The target was a lysozyme from Burkholderiaceae.

Target sequence: MSGSNIWGTLIDTVVSRLVDKLADASSDALDKVLDDGTSTAPPAVQTSAPAPVTNVPAASATAAEPASPAWLELVRPLVHHFEQCLLLAYWDAPGKVWTCGWGSTGPDVGEGTAWTQDEADARCDADLIEAARHVDSAVQVPLTPHQKAALVSLVYNVGPGRATQDNRRGRDGIVRLASGQPSTLLRKLNAGDYASAADQFLVWNRAGGTVLRGLVRRRSAERSLFTNGTWDPRA

Starting minibinder sequence: MSEFRERFEVPMEDFDPQPVNKLLEIAKLAAKELDEVIIELLLPGDDGELVLKIEARRTADGGSTVSQFLYPAGEEQ

In silico complex, binder last:
Amino acid sequence: MSGSNIWGTLIDTVVSRLVDKLADASSDALDKVLDDGTSTAPPAVQTSAPAPVTNVPAASATAAEPASPAWLELVRPLVHHFEQCLLLAYWDAPGKVWTCGWGSTGPDVGEGTAWTQDEADARCDADLIEAARHVDSAVQVPLTPHQKAALVSLVYNVGPGRATQDNRRGRDGIVRLASGQPSTLLRKLNAGDYASAADQFLVWNRAGGTVLRGLVRRRSAERSLFTNGTWDPRA
Amino acid sequence: MSEFRERFEVPMEDFDPQPVNKLLEIAKLAAKELDEVIIELLLPGDDGELVLKIEARRTADGGSTVSQFLYPAGEEQ
């Protein structure tokens, strides 16, 4: 047997080095105590899950959950693949933004924001539904569920965009460029040219003027979802 | 003033959030006895290595806080 996994070995190493550091601190405290004539034992390091919350909400609501749309069931695994889920908010330095869950941001996400897995999942779904509203309002041609899922993923990650206004710089996105024109992807799609629209996924691969390999891989997966209804998480 | 600051290479290709949650709790607990605990995980990525920084600090009431930060390796957060 190869024994413990790599993460188990990492945790054991971290604990061992923390124990060594705590022993050094206790030695310094012990020297002070010997000068004063008092001794103390170092406290045990303990991992404590929060005590179970005993204040369960009083009512289980009996409202049935709406069935998830087919496009949402198709997009969720792709987004979860490319967005790692961290349940304590982290500062995303390149983006200069606090991020939590499956890549969620907003005025409600800041230092110290902590979600349950269910809260992170629900927020991701809500953000995808918002992206879908942009797709629904802009796309004038029929979409299969997997075509809609791919477009929603792209809008979720890239954004819908906005035109430059008087004193506010615009931002290129899938629905609208800073120039005020629709994206080439949207123009091809609304002309019924699904094949050219699919290829346009591949052009959205830059951050700060630089092509990013992670975006190249993500765009390729989204194009495959659009064209084939499937994608390869290893590609 | 006591401080723990260590960086660990994570050779895994797949990120797993569950061990990170355990490290957060360990750091938070240890920060009650140390003034500051900083654990950095050097993660592989498509566009170069990333650092996930876990930072826990003792608070005046004897508890602790924990924060985390993600940035490209070699960049100040």
């Amino acid at each position: 047997m190869s024994g413990s996994n790599i993460w188990g070995t990492l945790i054991d190493t971290v604990v061992s080095r923390l124990v060594d550091k705590l022993a050094d601190a206790s030695s310094d405290a012990l020297d002070k105590v010997l000068d004063d004539g008092t001794s103390t034992a170092p406290p045990a390091v303990q991992t404590s899950a929060p005590a179970p919350v005993t204040n369960v909400p009083a009512a289980s609501a009996t409202a049935a959950e709406p069935a998830s749309p087919a496009w949402l069931e198709l997009v969720r695994p792709l987004v979860h693949h490319f967005e790692q889920c961290l349940l304590l908010a982290y500062w995303d330095a390149p983006g200069k933004v606090w991020t939590c869950g499956w890549g969620s941001t907003g005025p409600d996400v800041g230092e110290g924001t902590a979600w349950t897995q269910d809260e992170a999942d629900a927020r991701c779904d809500a953000d995808l539904i918002e992206a879908a509203r942009h797709v629904d309002s802009a796309v004038q041609v029929p979409l299969t569920p997997h075509q809609k899922a791919a477009l929603v993923s792209l809008v979720y990650n890239v954004g819908p965009g906005r035109a430059t206004q008087d004193n506010r710089r615009g931002r290129d996105g899938i629905v609208r460029l800073a120039s005020g024109q629709p994206s080439t992807l949207l123009r091809k799609l609304n002309a019924g040219d699904y094949a050219s629209a699919a290829d346009q996924f591949l052009v959205w691969n830059r951050a700060g003027g630089t092509v990013l390999r992670g975006l190249v891989r993500r765009r390729s997966a989204e194009r495959s979802l659009f064209t084939n209804g499937t994608w390869d998480p290893r590609a | 003033m006591s401080e723990f600051r260590e960086r660990f290479e994570v050779p895994m290709e797949d990120f797993d959030p569950q061990p990170v949650n355990k490290l957060l709790e360990i750091a938070k607990l240890a920060a009650k006895e140390l003034d500051e605990v900083i654990i950095e995980l050097l993660l592989p990525g498509d566009d170069g290595e990333l650092v996930l920084k876990i930072e826990a600090r003792r608070t005046a009431d004897g508890g602790s806080t924990v924060s985390q930060f993600l940035y490209p390796a070699g960049e100040e957060q």

All the structures and binding outcomes that follow are computer predictions, not measurements.

Each variant was built on the best design so far, the reference, initially the starting minibinder. The first changed E to Q at position 3 and M to Y at position 12. The binder's E3, in its first strand, made a backbone hydrogen bond to the target's K21, and its M12, in a loop, lay against the target's W7. Predicted binding was essentially unchanged, so the reference stayed. Q3 kept the bond, as a backbone interaction allows, while Y12 found no steady partner, suggesting that the methionine contact mattered little.

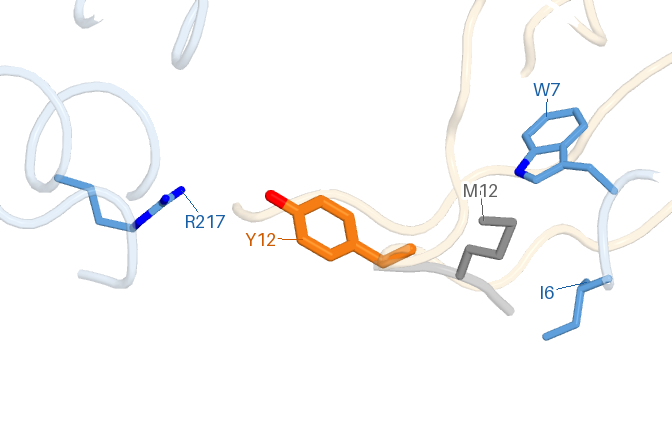
M to Y at binder position 12, with the old side chain gray, the new one orange, and target residues I6, W7 and R217 blue. These views use one predicted model apiece and draw its polar contacts as dashes; the description keeps to bonds found in a majority of the models.

The second variant had L to F at position 29, a helix site without steady target contact, and L to E at position 41, in the second strand, where leucine touched the target's W7. It was predicted to bind more weakly and was dropped. F29 reached the target's V33 and D36, and E41 still met W7, but the binder's bond to K21 and contact with I6 disappeared. Putting a carboxylate in a hydrophobic spot may have outweighed the added packing.

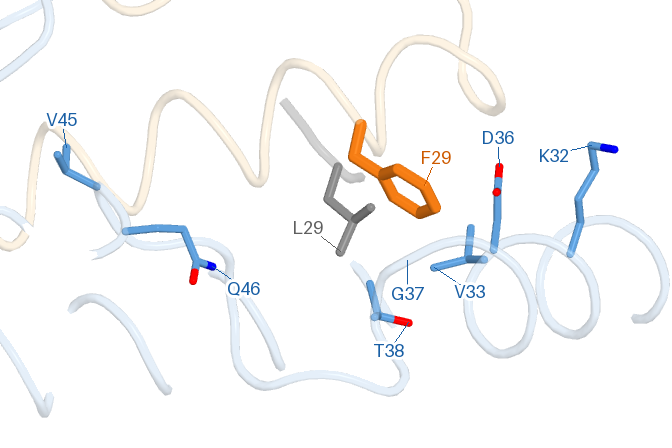
L to F at position 29, near target K32, V33, D36, G37, T38, V45 and Q46.

Next came E to R at position 3, the residue bonded to the target's K21, and L to F at position 34, a loop residue resting on K21 and L22. This pair was expected to reduce affinity and was not kept. F34 retained both neighbors, but R3 let go of the target, and the binder's V37 lost the target's L18. Arginine may have been repelled by K21, or the larger ring may have nudged the binder away.

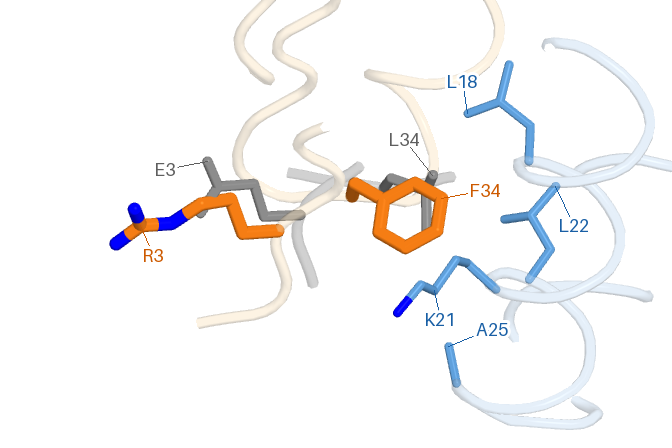
L to F at position 34 and E to R at position 3, with target L18, K21, L22 and A25.

The fourth variant combined E to D at position 25, a helix residue with no consistent partner, and F to L at position 69, where the binder's fourth strand laid a ring against the target's W91 and W98. Predicted binding was sharply reduced, and the reference stood. No reliable complex emerged, leaving no contacts to inspect. Leucine offers tryptophans less surface, and aspartate suits helices less well than glutamate, so both could have contributed.

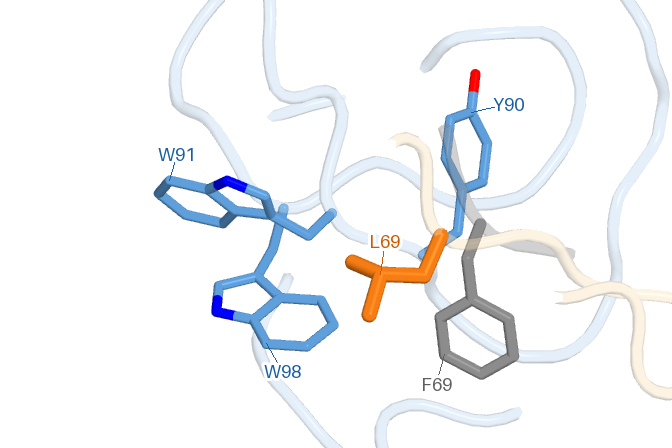
F to L at position 69, beside target Y90, W91 and W98.

Then came V to K at position 10, a first-strand residue touching the target's W7, and L to I at position 29, which had no steady contact. These replacements were expected to hurt and were discarded. K10 lay along the target's W7 and L10, and I29 reached its V33, while the binder's K22 lost I11. The new packing did not pay off, perhaps because lysine brought a charge to a nonpolar surface.

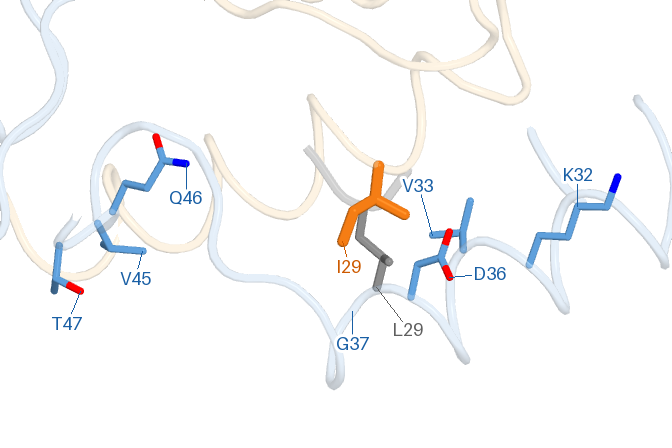
L to I at position 29, with target K32, V33, D36, G37, V45, Q46 and T47.

The sixth variant carried F to A at position 4, L to R at position 23 and L to P at position 34. All three faced a target helix: the first-strand F4 covered its R17, L18 and K21, the helical L23 met its I11 and V14, and L34 its K21 and L22. The design was predicted to bind far more weakly and was abandoned. Its placement on the target became uncertain. Removing a ring, burying a charge and constraining a loop with proline were all plausible causes.

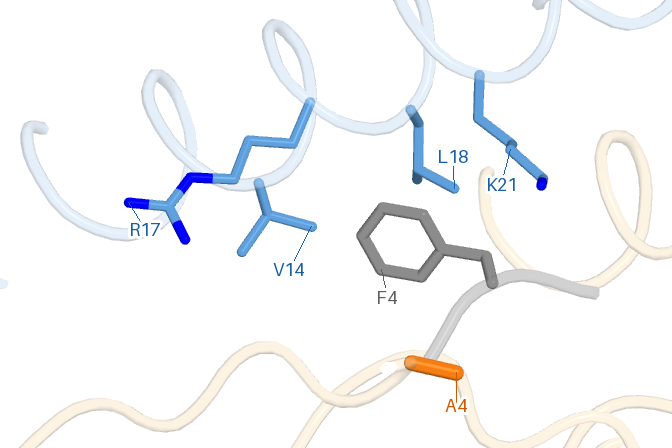
F to A at position 4, overlaid on the reference pose, with target V14, R17, L18 and K21.

In the seventh, E to Q at position 3 returned alongside L to Y at position 41, altering the binder's partners for the target's K21 and W7, respectively. Predicted binding was reduced, and the reference remained. Y41 still touched W7, but Q3 only grazed K21. New polar contacts appeared elsewhere, while the binder's D46 lost its salt bridge to the target's R217. Since glutamine had been tolerated in the first variant, the bulky tyrosine was the likelier cause.

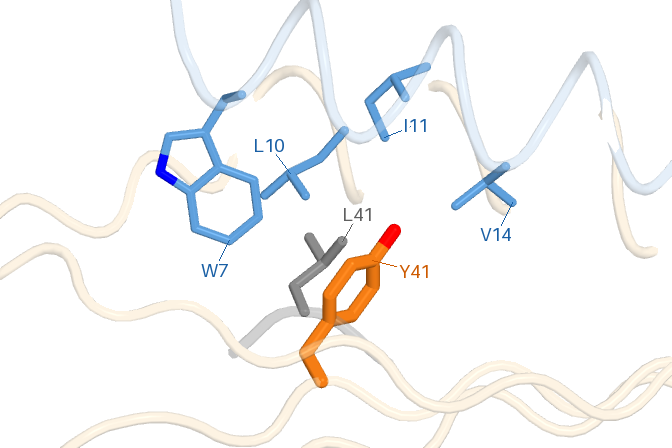
L to Y at position 41, among target W7, L10, I11 and V14.

The eighth variant made F to E at position 4, P to A at position 11 and D to R at position 46. F4 had covered the target's R17, L18 and K21, and the first-strand P11 touched its I6. The loop residue D46 sat against the target's R213 and G214 and paired with R217. A large loss of affinity was predicted, with no dependable pose, and nothing was retained. Placing arginine beside arginines and stripping away the phenyl ring both looked unfavorable, though their effects could not be separated.

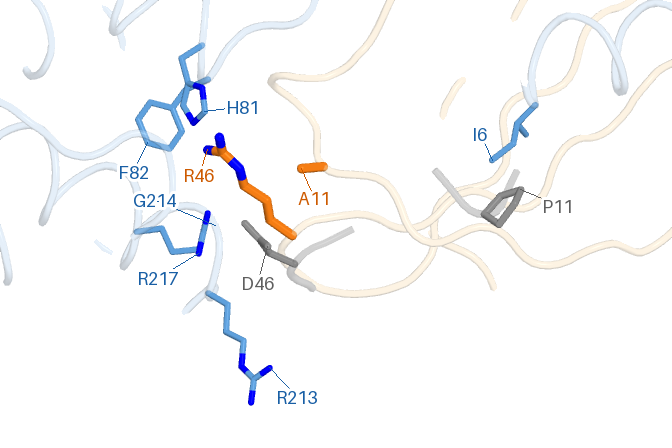
D to R at position 46 and P to A at position 11, overlaid on the reference pose, with target I6, H81, F82, R213, G214 and R217.

The ninth had E to T at position 3, whose backbone bonded to the target's K21, and L to I at position 23, which sat on the target's I11 and V14. Predicted binding was improved, and this became the reference. T3 preserved the bond, and I23 now met the target's L10 and I11. Threonine's liking for strands may have steadied the binder's edge, or isoleucine may have fitted better; neither was tested alone.

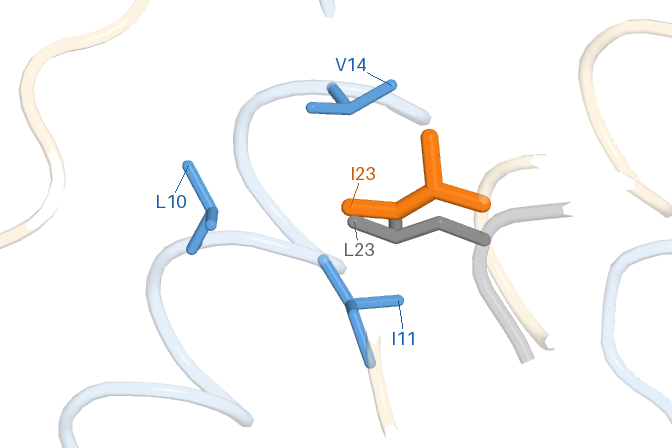
L to I at position 23, against target L10, I11 and V14.

On that background came F to L at position 4, the ring on the target's helix, and Q to K at position 68, in the fourth strand. Q68 had hydrogen-bonded to the backbone of the target's L88, touched L88 and Y90, and paired backbone to backbone with W91. The pair was expected to hurt badly and was set aside. No trustworthy pose was found. Leucine may have been too small, and lysine cannot both donate and accept hydrogen bonds through its side chain as glutamine can.

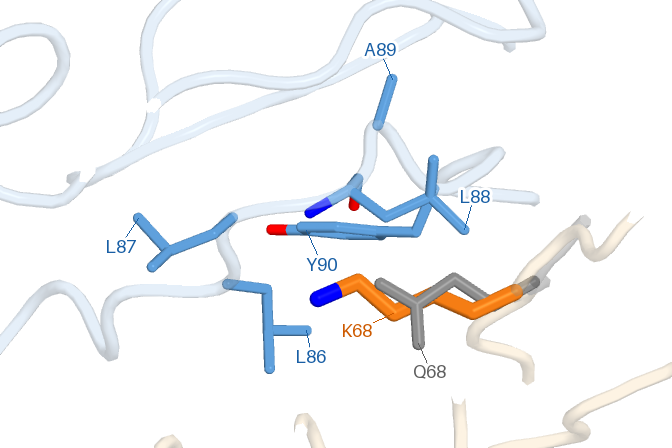
Q to K at position 68, overlaid on the reference pose, with target L86, L87, L88, A89 and Y90.

The eleventh variant changed two loop residues, F to E at position 15 and D to G at position 46. F15 had touched the target's W7 and Q84, and D46 its R213, G214 and R217. Weaker binding was predicted, so neither was kept. E15 lost steady contact, G46 only brushed the target, and the binder's D47 lost its hydrogen bonds to the R213 and G214 backbone. Glycine probably loosened this loop besides removing the salt bridge.

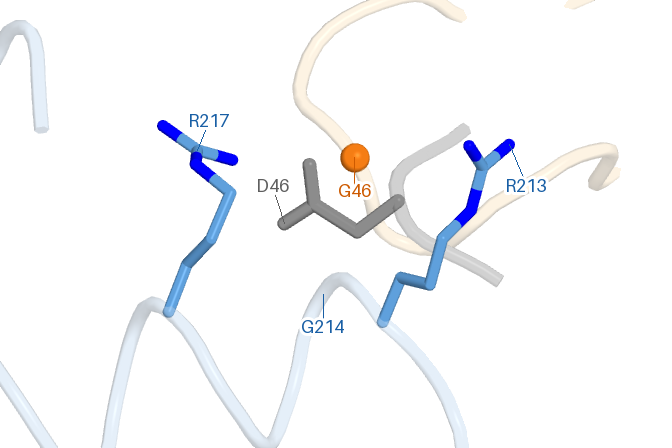
D to G at position 46, facing target R213, G214 and R217.

The twelfth brought together D to S at position 16, E to H at position 33 and F to L at position 69. The loop residue D16 had skimmed the target's W7, the helical E33 lay against its A29 and K32, and F69 against its W91. These were expected to reduce affinity and were not carried forward. S16 remained marginal, H33 traded K32 for V33, and L69 still touched W91, while the binder's S67 lost its hydrogen bond to the target's E111. Leucine at 69 could evidently support a pose, but may have anchored the strand less well.

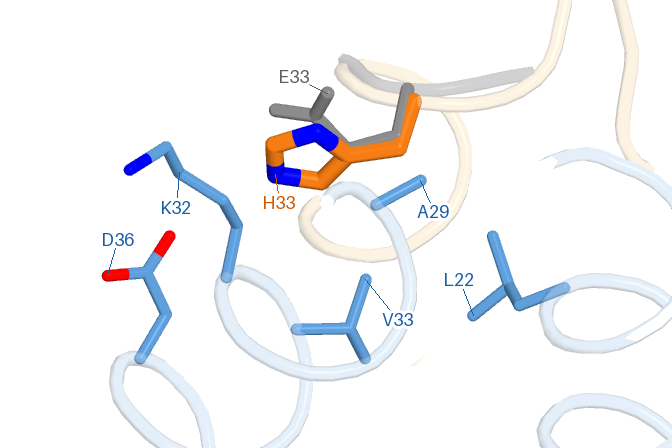
E to H at position 33, with target L22, A29, K32, V33 and D36.

Two helix replacements followed, P to A at position 17 and L to A at position 24. P17 had hardly reached the target's C85, while L24 rested on its L88. This variant was predicted to bind much more tightly and took over as the reference. A17 settled against the target's Q84, C85 and L86, and the binder's N21 gained a hydrogen bond to the C85 backbone and packing on L86. A24 barely met L88, and D46 lost its salt bridge. Together, the smaller side chains seemed to let the helix sit closer to this target loop.

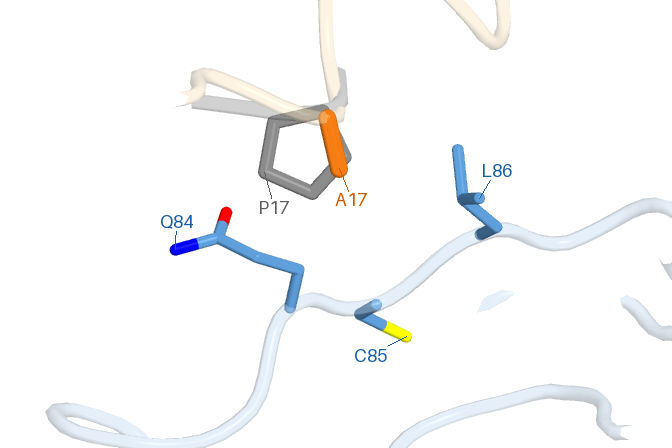
P to A at position 17, beside target Q84, C85 and L86.

The fourteenth variant had I to L at position 23, where isoleucine now touched the target's L10, I11 and V14, plus E to R at position 55 and R to K at position 58, third-strand sites without steady contacts. Predicted binding was about the same, and the reference held. L23 kept I11 and V14, and the other two stayed off the interface. Either hydrophobic isomer appeared acceptable at 23.

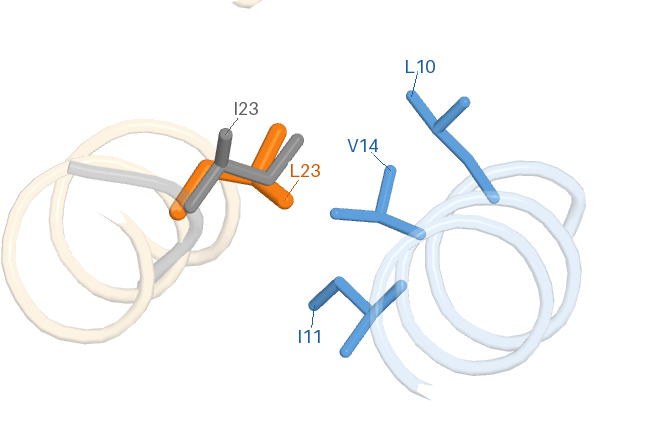
I to L at position 23, with target L10, I11 and V14.

Another variant repeated I to L at position 23, on that same hydrophobic patch, with E to K at position 25 in the helix and P to K at position 44 in the second strand. Neither E25 nor P44 had a steady partner. The combination was expected to enhance affinity and became the reference. L23 touched the target's L10, I11 and V14, K25 grazed its A41, and K44 made no lasting contact. Elsewhere, the binder's A17 gained a backbone hydrogen bond to Q84. The lysines may have helped indirectly, but the contacts did not explain how.

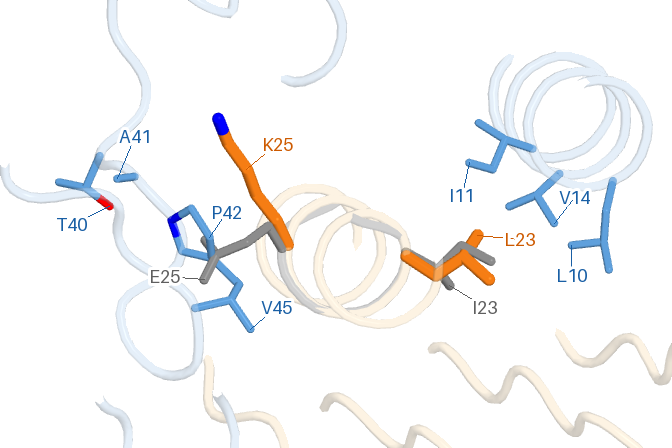
I to L at position 23 and E to K at position 25, with target L10, I11, V14, T40, A41, P42 and V45.

That design was the best overall, with a confidently modelled interface and predicted binding far better than at the start. It carried E to T at position 3, P to A at position 17, L to A at position 24, E to K at position 25 and P to K at position 44.

Final sequence: MSTFRERFEVPMEDFDAQPVNKLAKIAKLAAKELDEVIIELLLKGDDGELVLKIEARRTADGGSTVSQFLYPAGEEQ

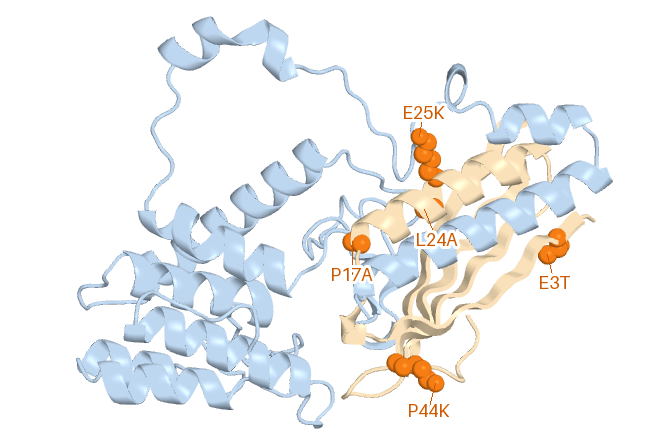
The final complex, with the target pale blue, the binder pale orange and side chains differing from the start as orange spheres.

The predictions favored a hydrophobic face against the target's helical stretch from W7 to L22: phenylalanine at binder positions 4 and 8, valine at 10, leucine or isoleucine at 23, and leucine at 34 and 41. They favored alanines at 17 and 24, tested only together, with the binder's N21 bonding to the backbone of the target's C85 and L87. The binder's Q68, F69 and L70 held the target's Y90, W91 and W98 through strand pairing and packing, while acidic residues at binder positions 6, 46 and 47 met the target's R17, R217 and R213.

Although replacements always came in groups, the predictions argued against putting charges on the hydrophobic face, enlarging residues 34 or 41, giving up the rings at 4 or 69, and replacing Q68 or D46.